Interviewer: What is the target, and where is the site?

Designer: It is a conserved protein from Clostridium tyrobutyricum. The site covers a strand, a neighbouring helix and nearby loops.

Interviewer: The target's sequence is MNKKEVFINMENEIFRGNLLDVGLDNYGIVYNIYKEFNHEINVEYVSGEDEGKYIKEDYYDLCILLFSFSTIWSQVRRKMIIEKIHRCLNKDGLLYIWDIDKKIGKIFNGDIKILIPGKRLKKIKIRDFNIIQNSSKENTLNIIRKYFDVEEYNFTEDIYYIKAKNRCEKQELKEVSITDINDEN

Our starting minibinder, 63 residues long, is MTSDERVELFEKAALYLSRAAARRYGAKSAFFSLRGEYVYVAFPDKDGRRHAQRYRLEDFLDV

In silico complex, binder last:
């Protein structure tokens, strides 16, 4: 039984503005990074069953998925959440994703050690034995590319990181109005 | 270059560089990063010595 240890340095991450932290368990990491650079705290947490009820549209400057997107097993729900994040972010808002590269037929058993500002080390334990779920980096990219432009993308064998910019929605085609149902010409 | 084209080219570059690192250095793992116009790769060789390289993303259009 191979237990993995993964190290991530987040000491230089700067999270400013209205922040949406999406996850079942944020471990306080996002909050501790955010408070280093903001006098006033404007962080909203979305987790579990309350997801989506009171989230503002076109409001947030950044959204963080810190080892939380892989915990969403349904491909339908994974797509729905990303579409919702797209609607909640301002124009040019940023989506950050850190996660395990969880492919079908694979498990992940390990600890993620995260160095945050103040030389503090936080640990996230991940025990994912769901061999039928696809939360690979390729799956994530395929889902987010519909709404986001990737600005940074890092990976190793075990984990990935994506920083992506929210797209402006394309202008919709002009609706055909009452035209005529009669088809005169 | 569109974002999607950048990502696809980066994945092509990572595959190429992974093979080169394995063949030339015996690397068994590597870190890859796309940032701006560059691809970064870092890996330990078979002796544990670490290597770090930077390439222009566009250099992989012909690969």
């Amino acid at each position: 039984m191979n237990k993995k240890e993964v190290f991530i340095n987040m000491e230089n991450e700067i999270f400013r503005g209205n922040l949406l932290d999406v996850g079942l368990d944020n471990y306080g990491i996002v909050y501790n990074i955010y408070k280093e650079f903001n006098h006033e705290i404007n962080v909203e947490y979305v987790s579990g069953e309350d997801e989506g009820k009171y989230i503002k549209e076109d409001y947030y400057d950044l959204c963080i998925l810190l080892f939380s997107f892989s915990t969403i097993w349904s491909q339908v729900r994974r797509k729905m959440i990303i579409e919702k994040i797209h609607r909640c972010l301002n124009k040019d808002g940023l989506l950050y994703i850190w996660d395990i590269d969880k492919k079908i037929g694979k498990i992940f058993n390990g600890d993620i050690k995260i160095l945050i500002p103040g030389k503090r080390l936080k640990k996230i334990k991940i025990r994912d034995f769901n061999i039928i779920q696809n939360s690979s980096k390729e799956n994530t990219l395929n889902i987010i590319r519909k709404y986001f432009d990737v600005e940074e993308y890092n990976f190793t064998e075990d984990i990935y990181y994506i920083k992506a910019k929210n797209r402006c929605e394309k202008q919709e085609l002009k609706e055909v109005s009452i035209t005529d149902i009669n088809d005169e010409n | 270059m569109t974002s999607d084209e950048r990502v696809e080219l980066f994945e092509k570059a990572a595959l190429y560089l992974s093979r080169a690192a394995a063949r030339r250095y015996g690397a068994k793992s590597a870190f890859f990063s796309l940032r701006g116009e560059y691809v970064y790769v870092a890996f330990p060789d078979k002796d544990g010595r670490r290597h770090a390289q930077r390439y222009r993303l566009e250099d992989f259009l012909d690969v």

How do they meet?

Designer: All structures and binding outcomes here are computed, not measured. The binder's first strand pairs with the target's through backbone hydrogen bonds, binder F32 to target F155 and binder L34 to target Y153. From the binder's first helix, V7 rests against target L141, V150 and Y153, and F10 against Y153 and F155.

Interviewer: What do the binder edits S18->K, K28->E and F31->E do?

Designer: Predicted binding is improved, making this the running best. Binder E31 keeps the phenylalanine's contacts with target N154 and T156 and adds a hydrogen bond to N154, as does the backbone of binder F32. A polar side chain may suit these polar neighbours. Binder K18 and E28 only graze target E157, but no edit can be credited alone.

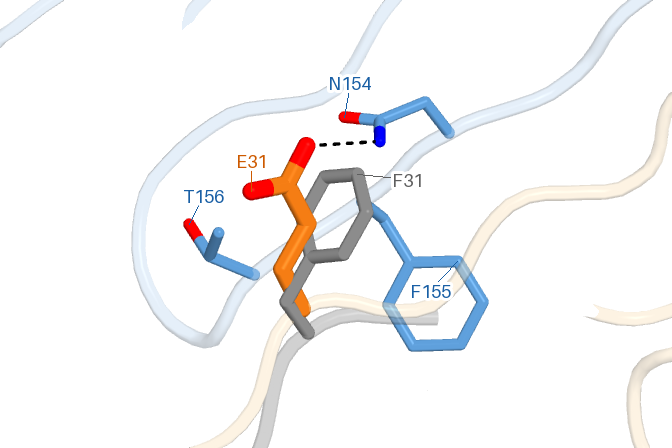
F31->E beside target N154, F155 and T156, with the old side chain gray, the new one orange and target residues blue. These views use one predicted model apiece and draw its polar contacts as dashes; the text follows the consensus of the predictions, so the two can differ.

Interviewer: How about V7->Y, F10->V and L34->W?

Designer: That variant comes out behind in the prediction and is dropped. Binder Y7 and W34 touch more of the target, but the small V10 no longer reaches target F155, and binder S3 and R6 lose their hydrogen bonds to the backbone of target V150. The added bulk may shift the helix.

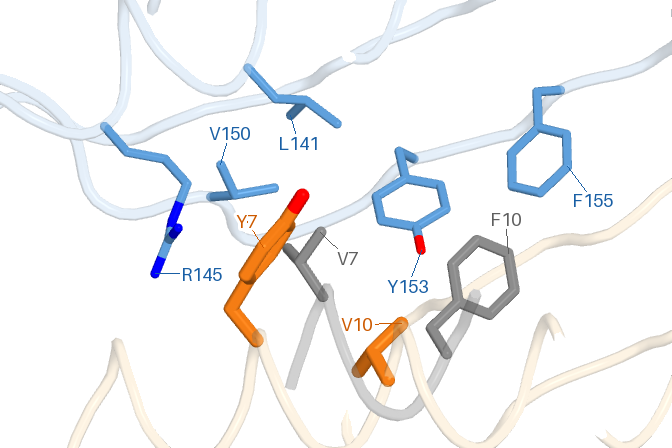
V7->Y and F10->V among target L141, R145, V150, Y153 and F155.

Interviewer: And E11->Y with E31->V?

Designer: It is far less likely to bind, by the model, which cannot place it reliably. In the running best, binder E11 hydrogen-bonds to target Y153, despite sitting near the like-charged E138. Tyrosine removes that repulsion but may not fit, while valine cannot make binder E31's hydrogen bond to target N154.

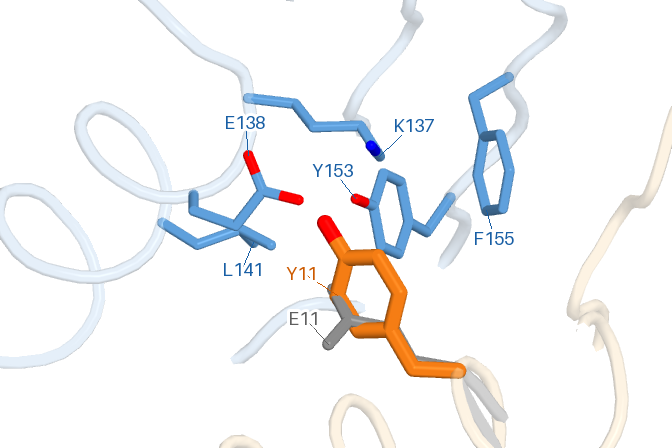
E11->Y laid onto the earlier design's pose, near target E138, L141 and Y153.

Interviewer: What happens with S3->Y, E31->Q and F32->N?

Designer: Predicted binding is sharply reduced, with no dependable structure to inspect. Binder S3 hydrogen-bonds to the backbone of target V150, where tyrosine may be too large. Asparagine at binder 32 also gives up the hydrophobic ring lying against target F155. Either could contribute.

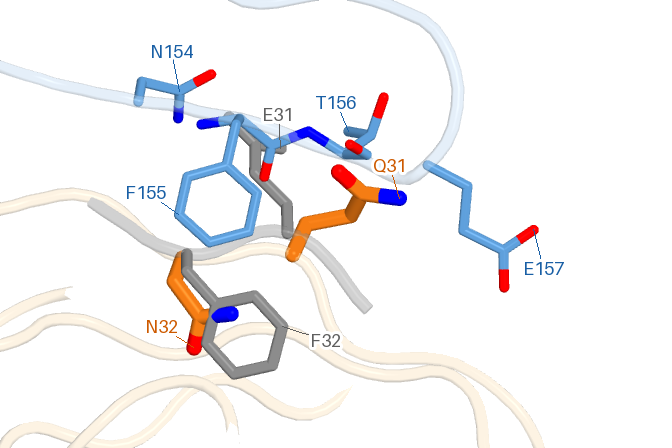
E31->Q and F32->N laid onto the earlier design's pose, beside target N154, F155 and T156.

Interviewer: Suppose the edits are K18->S and A22->K?

Designer: The variant falls behind in the prediction, so the running best stands. Binder 18 loses its faint contact with target E157, perhaps giving up some charge attraction. Position 22 makes no lasting contact either way, so the contacts explain little.

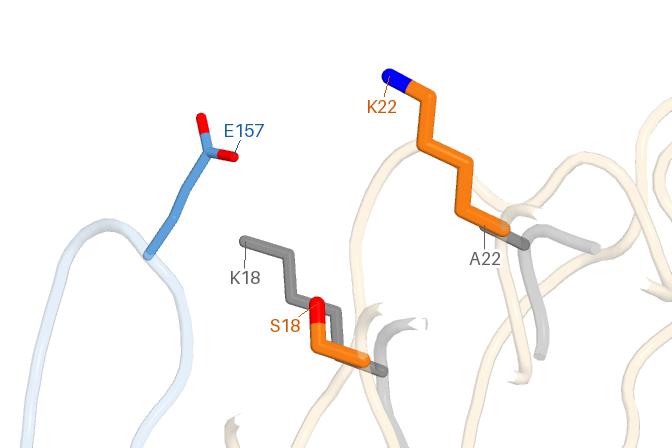
K18->S and A22->K, shown with target E157.

Interviewer: What about D4->W, E11->K, E31->D and R35->M?

Designer: By the model, binding is much less likely, and the arrangement is uncertain. Binder D4 lies against target R145, and binder R35 against target E152, so tryptophan and methionine each remove a complementary charge. The other edits may disturb hydrogen bonds to target Y153 and N154.

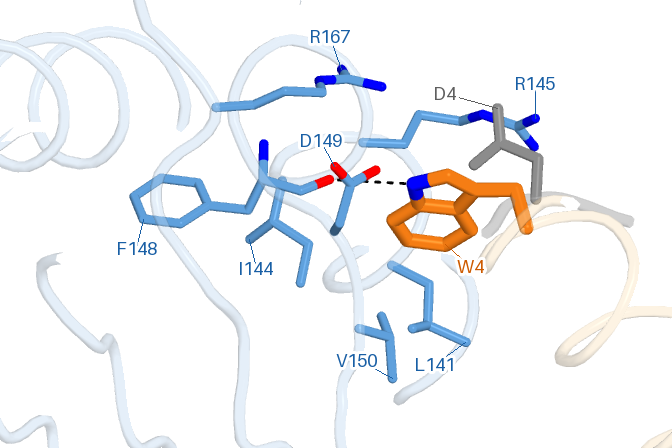
D4->W near target L141, R145, V150 and R167.

Interviewer: How does S33->G with R35->K fare?

Designer: It comes out ahead in the prediction, and both edits carry forward. Binder K35 stays against target E152 and forms a salt bridge the arginine lacked. G33 loses the serine's hydrogen bond to target N154, and binder E31 and F32 lose theirs too. The salt bridge may outweigh those losses, which suggests those bonds are dispensable.

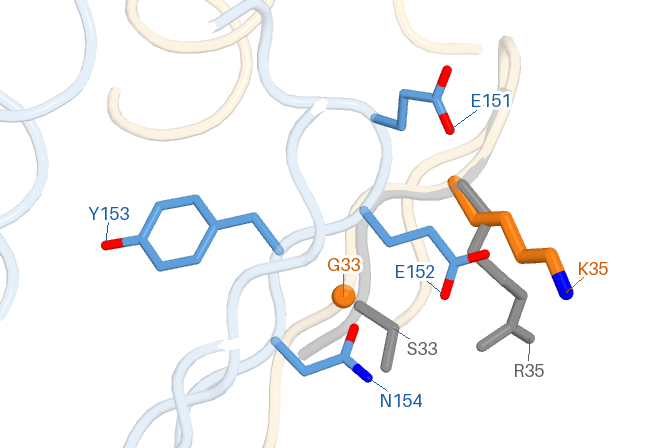
R35->K and S33->G along target E151, E152, Y153 and N154.

Interviewer: Take S3->M, F32->A, L34->P and K35->G. What follows?

Designer: Predicted binding is greatly reduced, and no trustworthy complex emerges. Proline lacks the backbone NH used in strand pairing, so it probably disrupts binder 34's pairing with target Y153. The variant also removes the ring against target F155, the charge facing E152 and the serine beside V150.

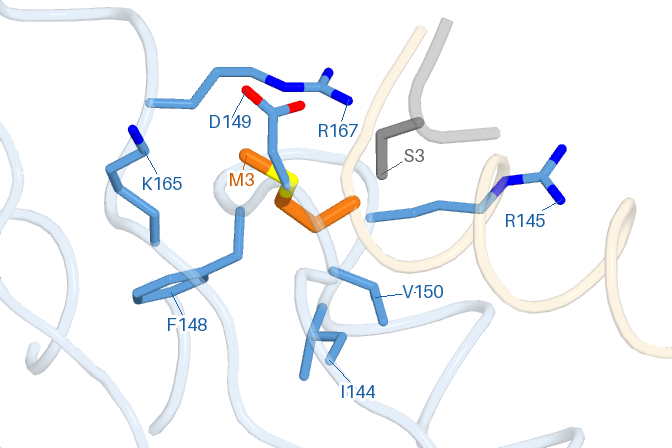
S3->M laid onto the earlier design's pose, near target R145, D149 and V150.

Interviewer: And E11->Y, A14->R and S29->M?

Designer: This one lands far behind in the prediction, without a reliable placement. Binder A14 sits against target F155, where a long, charged arginine could crowd the ring. Binder E11 now only brushes target L141 and Y153, and S29 has no stable contact. Still, E11->Y also appeared in an earlier large loss, so it remains suspect.

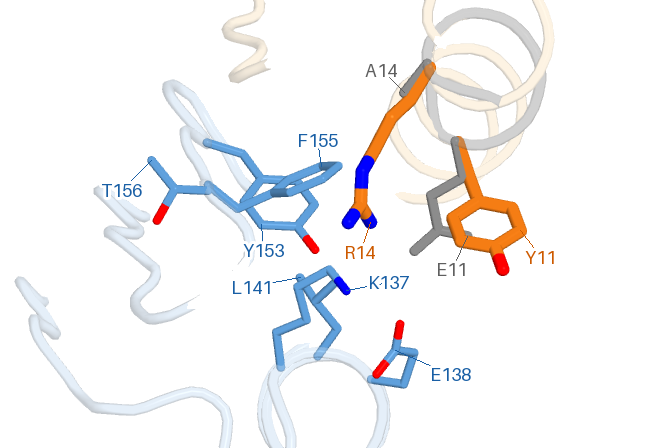
A14->R and E11->Y laid onto the earlier design's pose, near target L141, Y153 and F155.

Interviewer: What do E8->A, G33->F and E37->D give?

Designer: A variant much less likely to bind, by the model, with its position unresolved. Binder E8 and E37 have no consistent target contact in the running best. G33 lightly meets target Y153 and N154, so a large ring there might obstruct the paired strands.

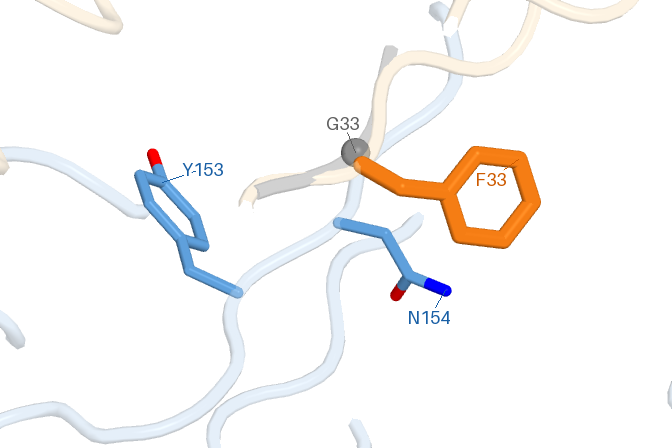
G33->F beside target Y153 and N154.

Interviewer: What about V7->N with F10->Y?

Designer: Predicted binding is strongly reduced, and the model finds no convincing fit. Binder V7 and F10 cover the largely hydrophobic patch of target L141, V150, Y153 and F155. Both edits introduce polar groups, which are probably costly to bury without hydrogen-bond partners.

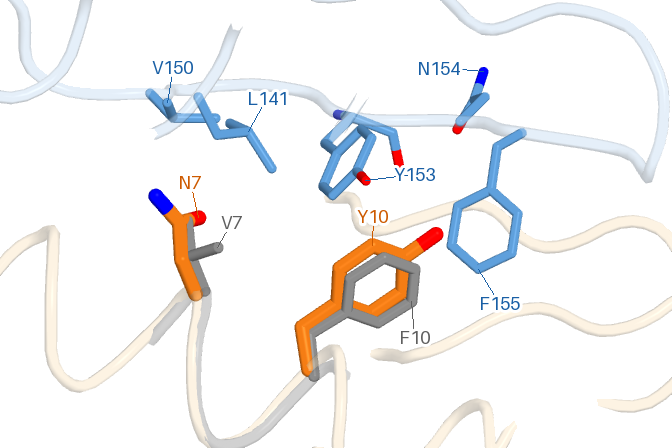
V7->N and F10->Y laid onto the earlier design's pose, with target L141, V150, Y153 and F155.

Interviewer: How do A21->V, F32->L and G36->K compare?

Designer: Together they make binding more likely, by the model, and give a new running best. Binder L32 preserves both the backbone bond and the side-chain contact with target F155. V21 has no stable contact, and K36, like the glycine, only skims target E151. Meanwhile binder V7 loses target L141 and Y153, and K35 loses its salt bridge. The contacts don't explain this gain.

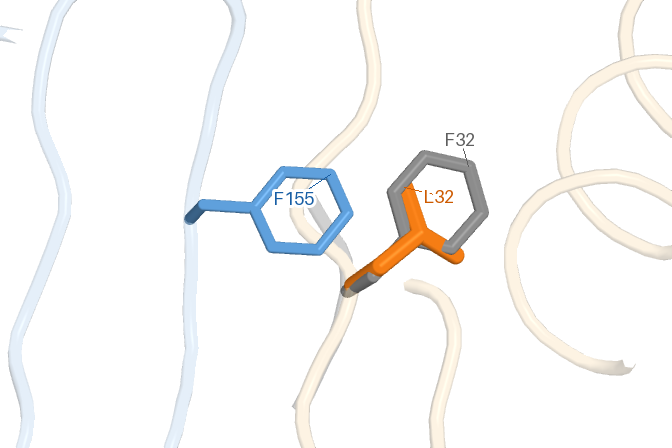
F32->L beside target F155.

Interviewer: And K18->S, E31->M and L32->V?

Designer: That comes out far behind in the prediction. Binder K18 now has a salt bridge to target E157, which serine loses. V32 keeps its backbone bond, but its shorter side chain no longer rests on target F155, and binder Y40 loses a hydrogen bond to target N154. Binder M31 gains contact with N154, and R6 a bond to target E151's backbone, apparently too little to compensate.

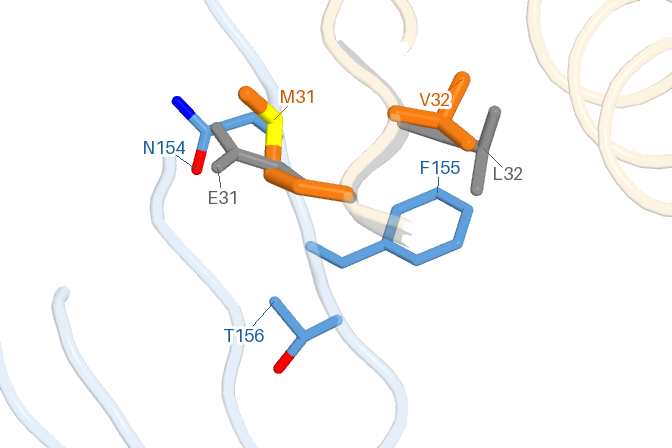
L32->V and E31->M beside target N154, F155 and T156.

Interviewer: What if E31->M comes with L32->G and G33->S?

Designer: Predicted binding is heavily reduced, and the model settles on no clear complex. Serine at binder 33 was tolerated earlier, so I suspect G32, which leaves no side chain against target F155 and may loosen the strand. M31 could contribute too.

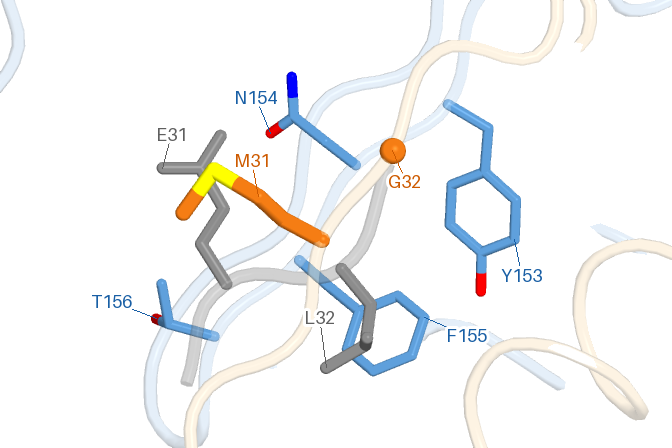
L32->G and E31->M laid onto the earlier design's pose, along target N154, F155 and T156.

Interviewer: How about E11->I and L34->A?

Designer: The model rates it far less likely to bind and leaves its docking in doubt. Binder E11 has only marginal contacts, and alanine could still make L34's backbone bond to target Y153, so the contacts offer no clear cause. Perhaps leucine supports the binder's own fold.

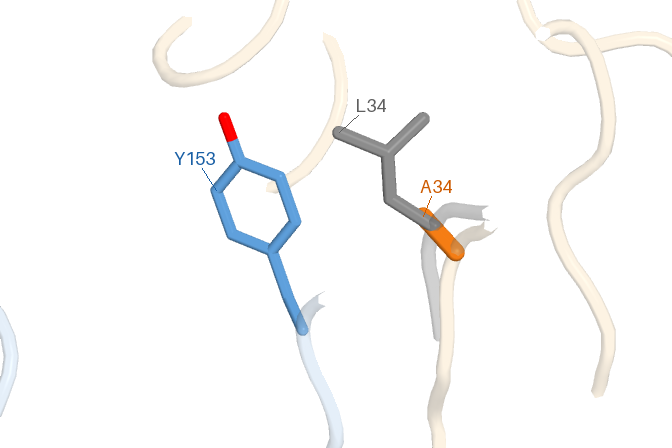
L34->A beside target Y153.

Interviewer: What happens with L32->F, K36->G, Y38->E and D62->N?

Designer: Predicted binding is improved, and these edits are kept. The first two restore starting residues. Binder F32 holds the same contacts with target F155 as leucine, and G36 still just grazes target E151. Binder V7 regains target L141 and Y153, while D4 loses a salt bridge to target R167. Better helix seating may help, but E38 and N62 could matter despite making no lasting target contact.

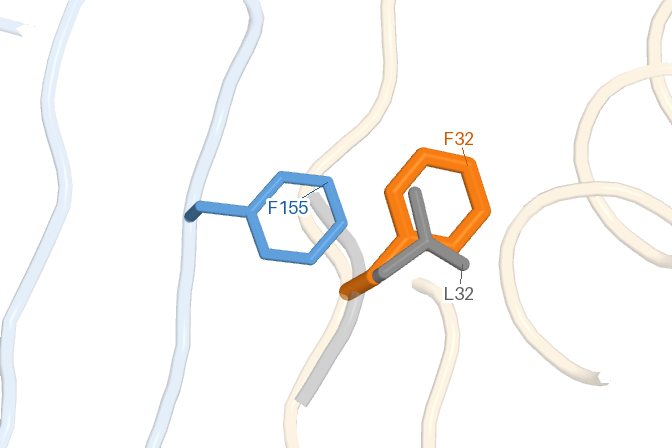
L32->F beside target F155.

Interviewer: Which design is best overall?

Designer: That last variant, which is far ahead of the start in the prediction and has a confidently modelled interface. It carries S18->K, A21->V, K28->E, F31->E, S33->G, R35->K, Y38->E and D62->N. Its sequence is MTSDERVELFEKAALYLKRAVARRYGAESAEFGLKGEEVYVAFPDKDGRRHAQRYRLEDFLNV

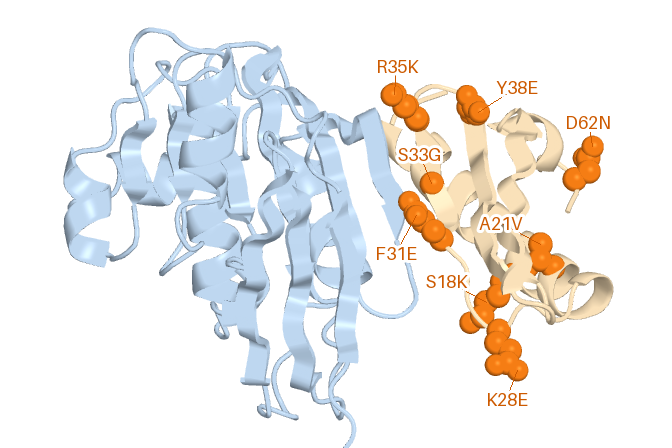
The final complex, with the target pale blue, the binder pale orange and side chains that differ from the start as orange spheres.

Interviewer: So what does this target want from a binder?

Designer: The predictions favor a strand whose positions 32 and 34 pair with the backbone of target F155 and Y153, with phenylalanine or leucine at 32 and leucine retained at 34. On the binder's helix, they favor compact, nonpolar V7, aromatic F10 and small A14 over the target's hydrophobic patch.

Around that core they favor polar residues: binder S3 and R6 bonding to target V150's backbone, acidic D4 facing target R145, E31 beside target T156, and lysines at 35 and 18 near target E152 and E157.

Because the edits came in groups, individual preferences are inferences. The predictions argue against proline in the pairing strand, small or polar residues at binder 32, polar groups at 7 and 10, bulk at 3, 14 or 33, and replacing E11.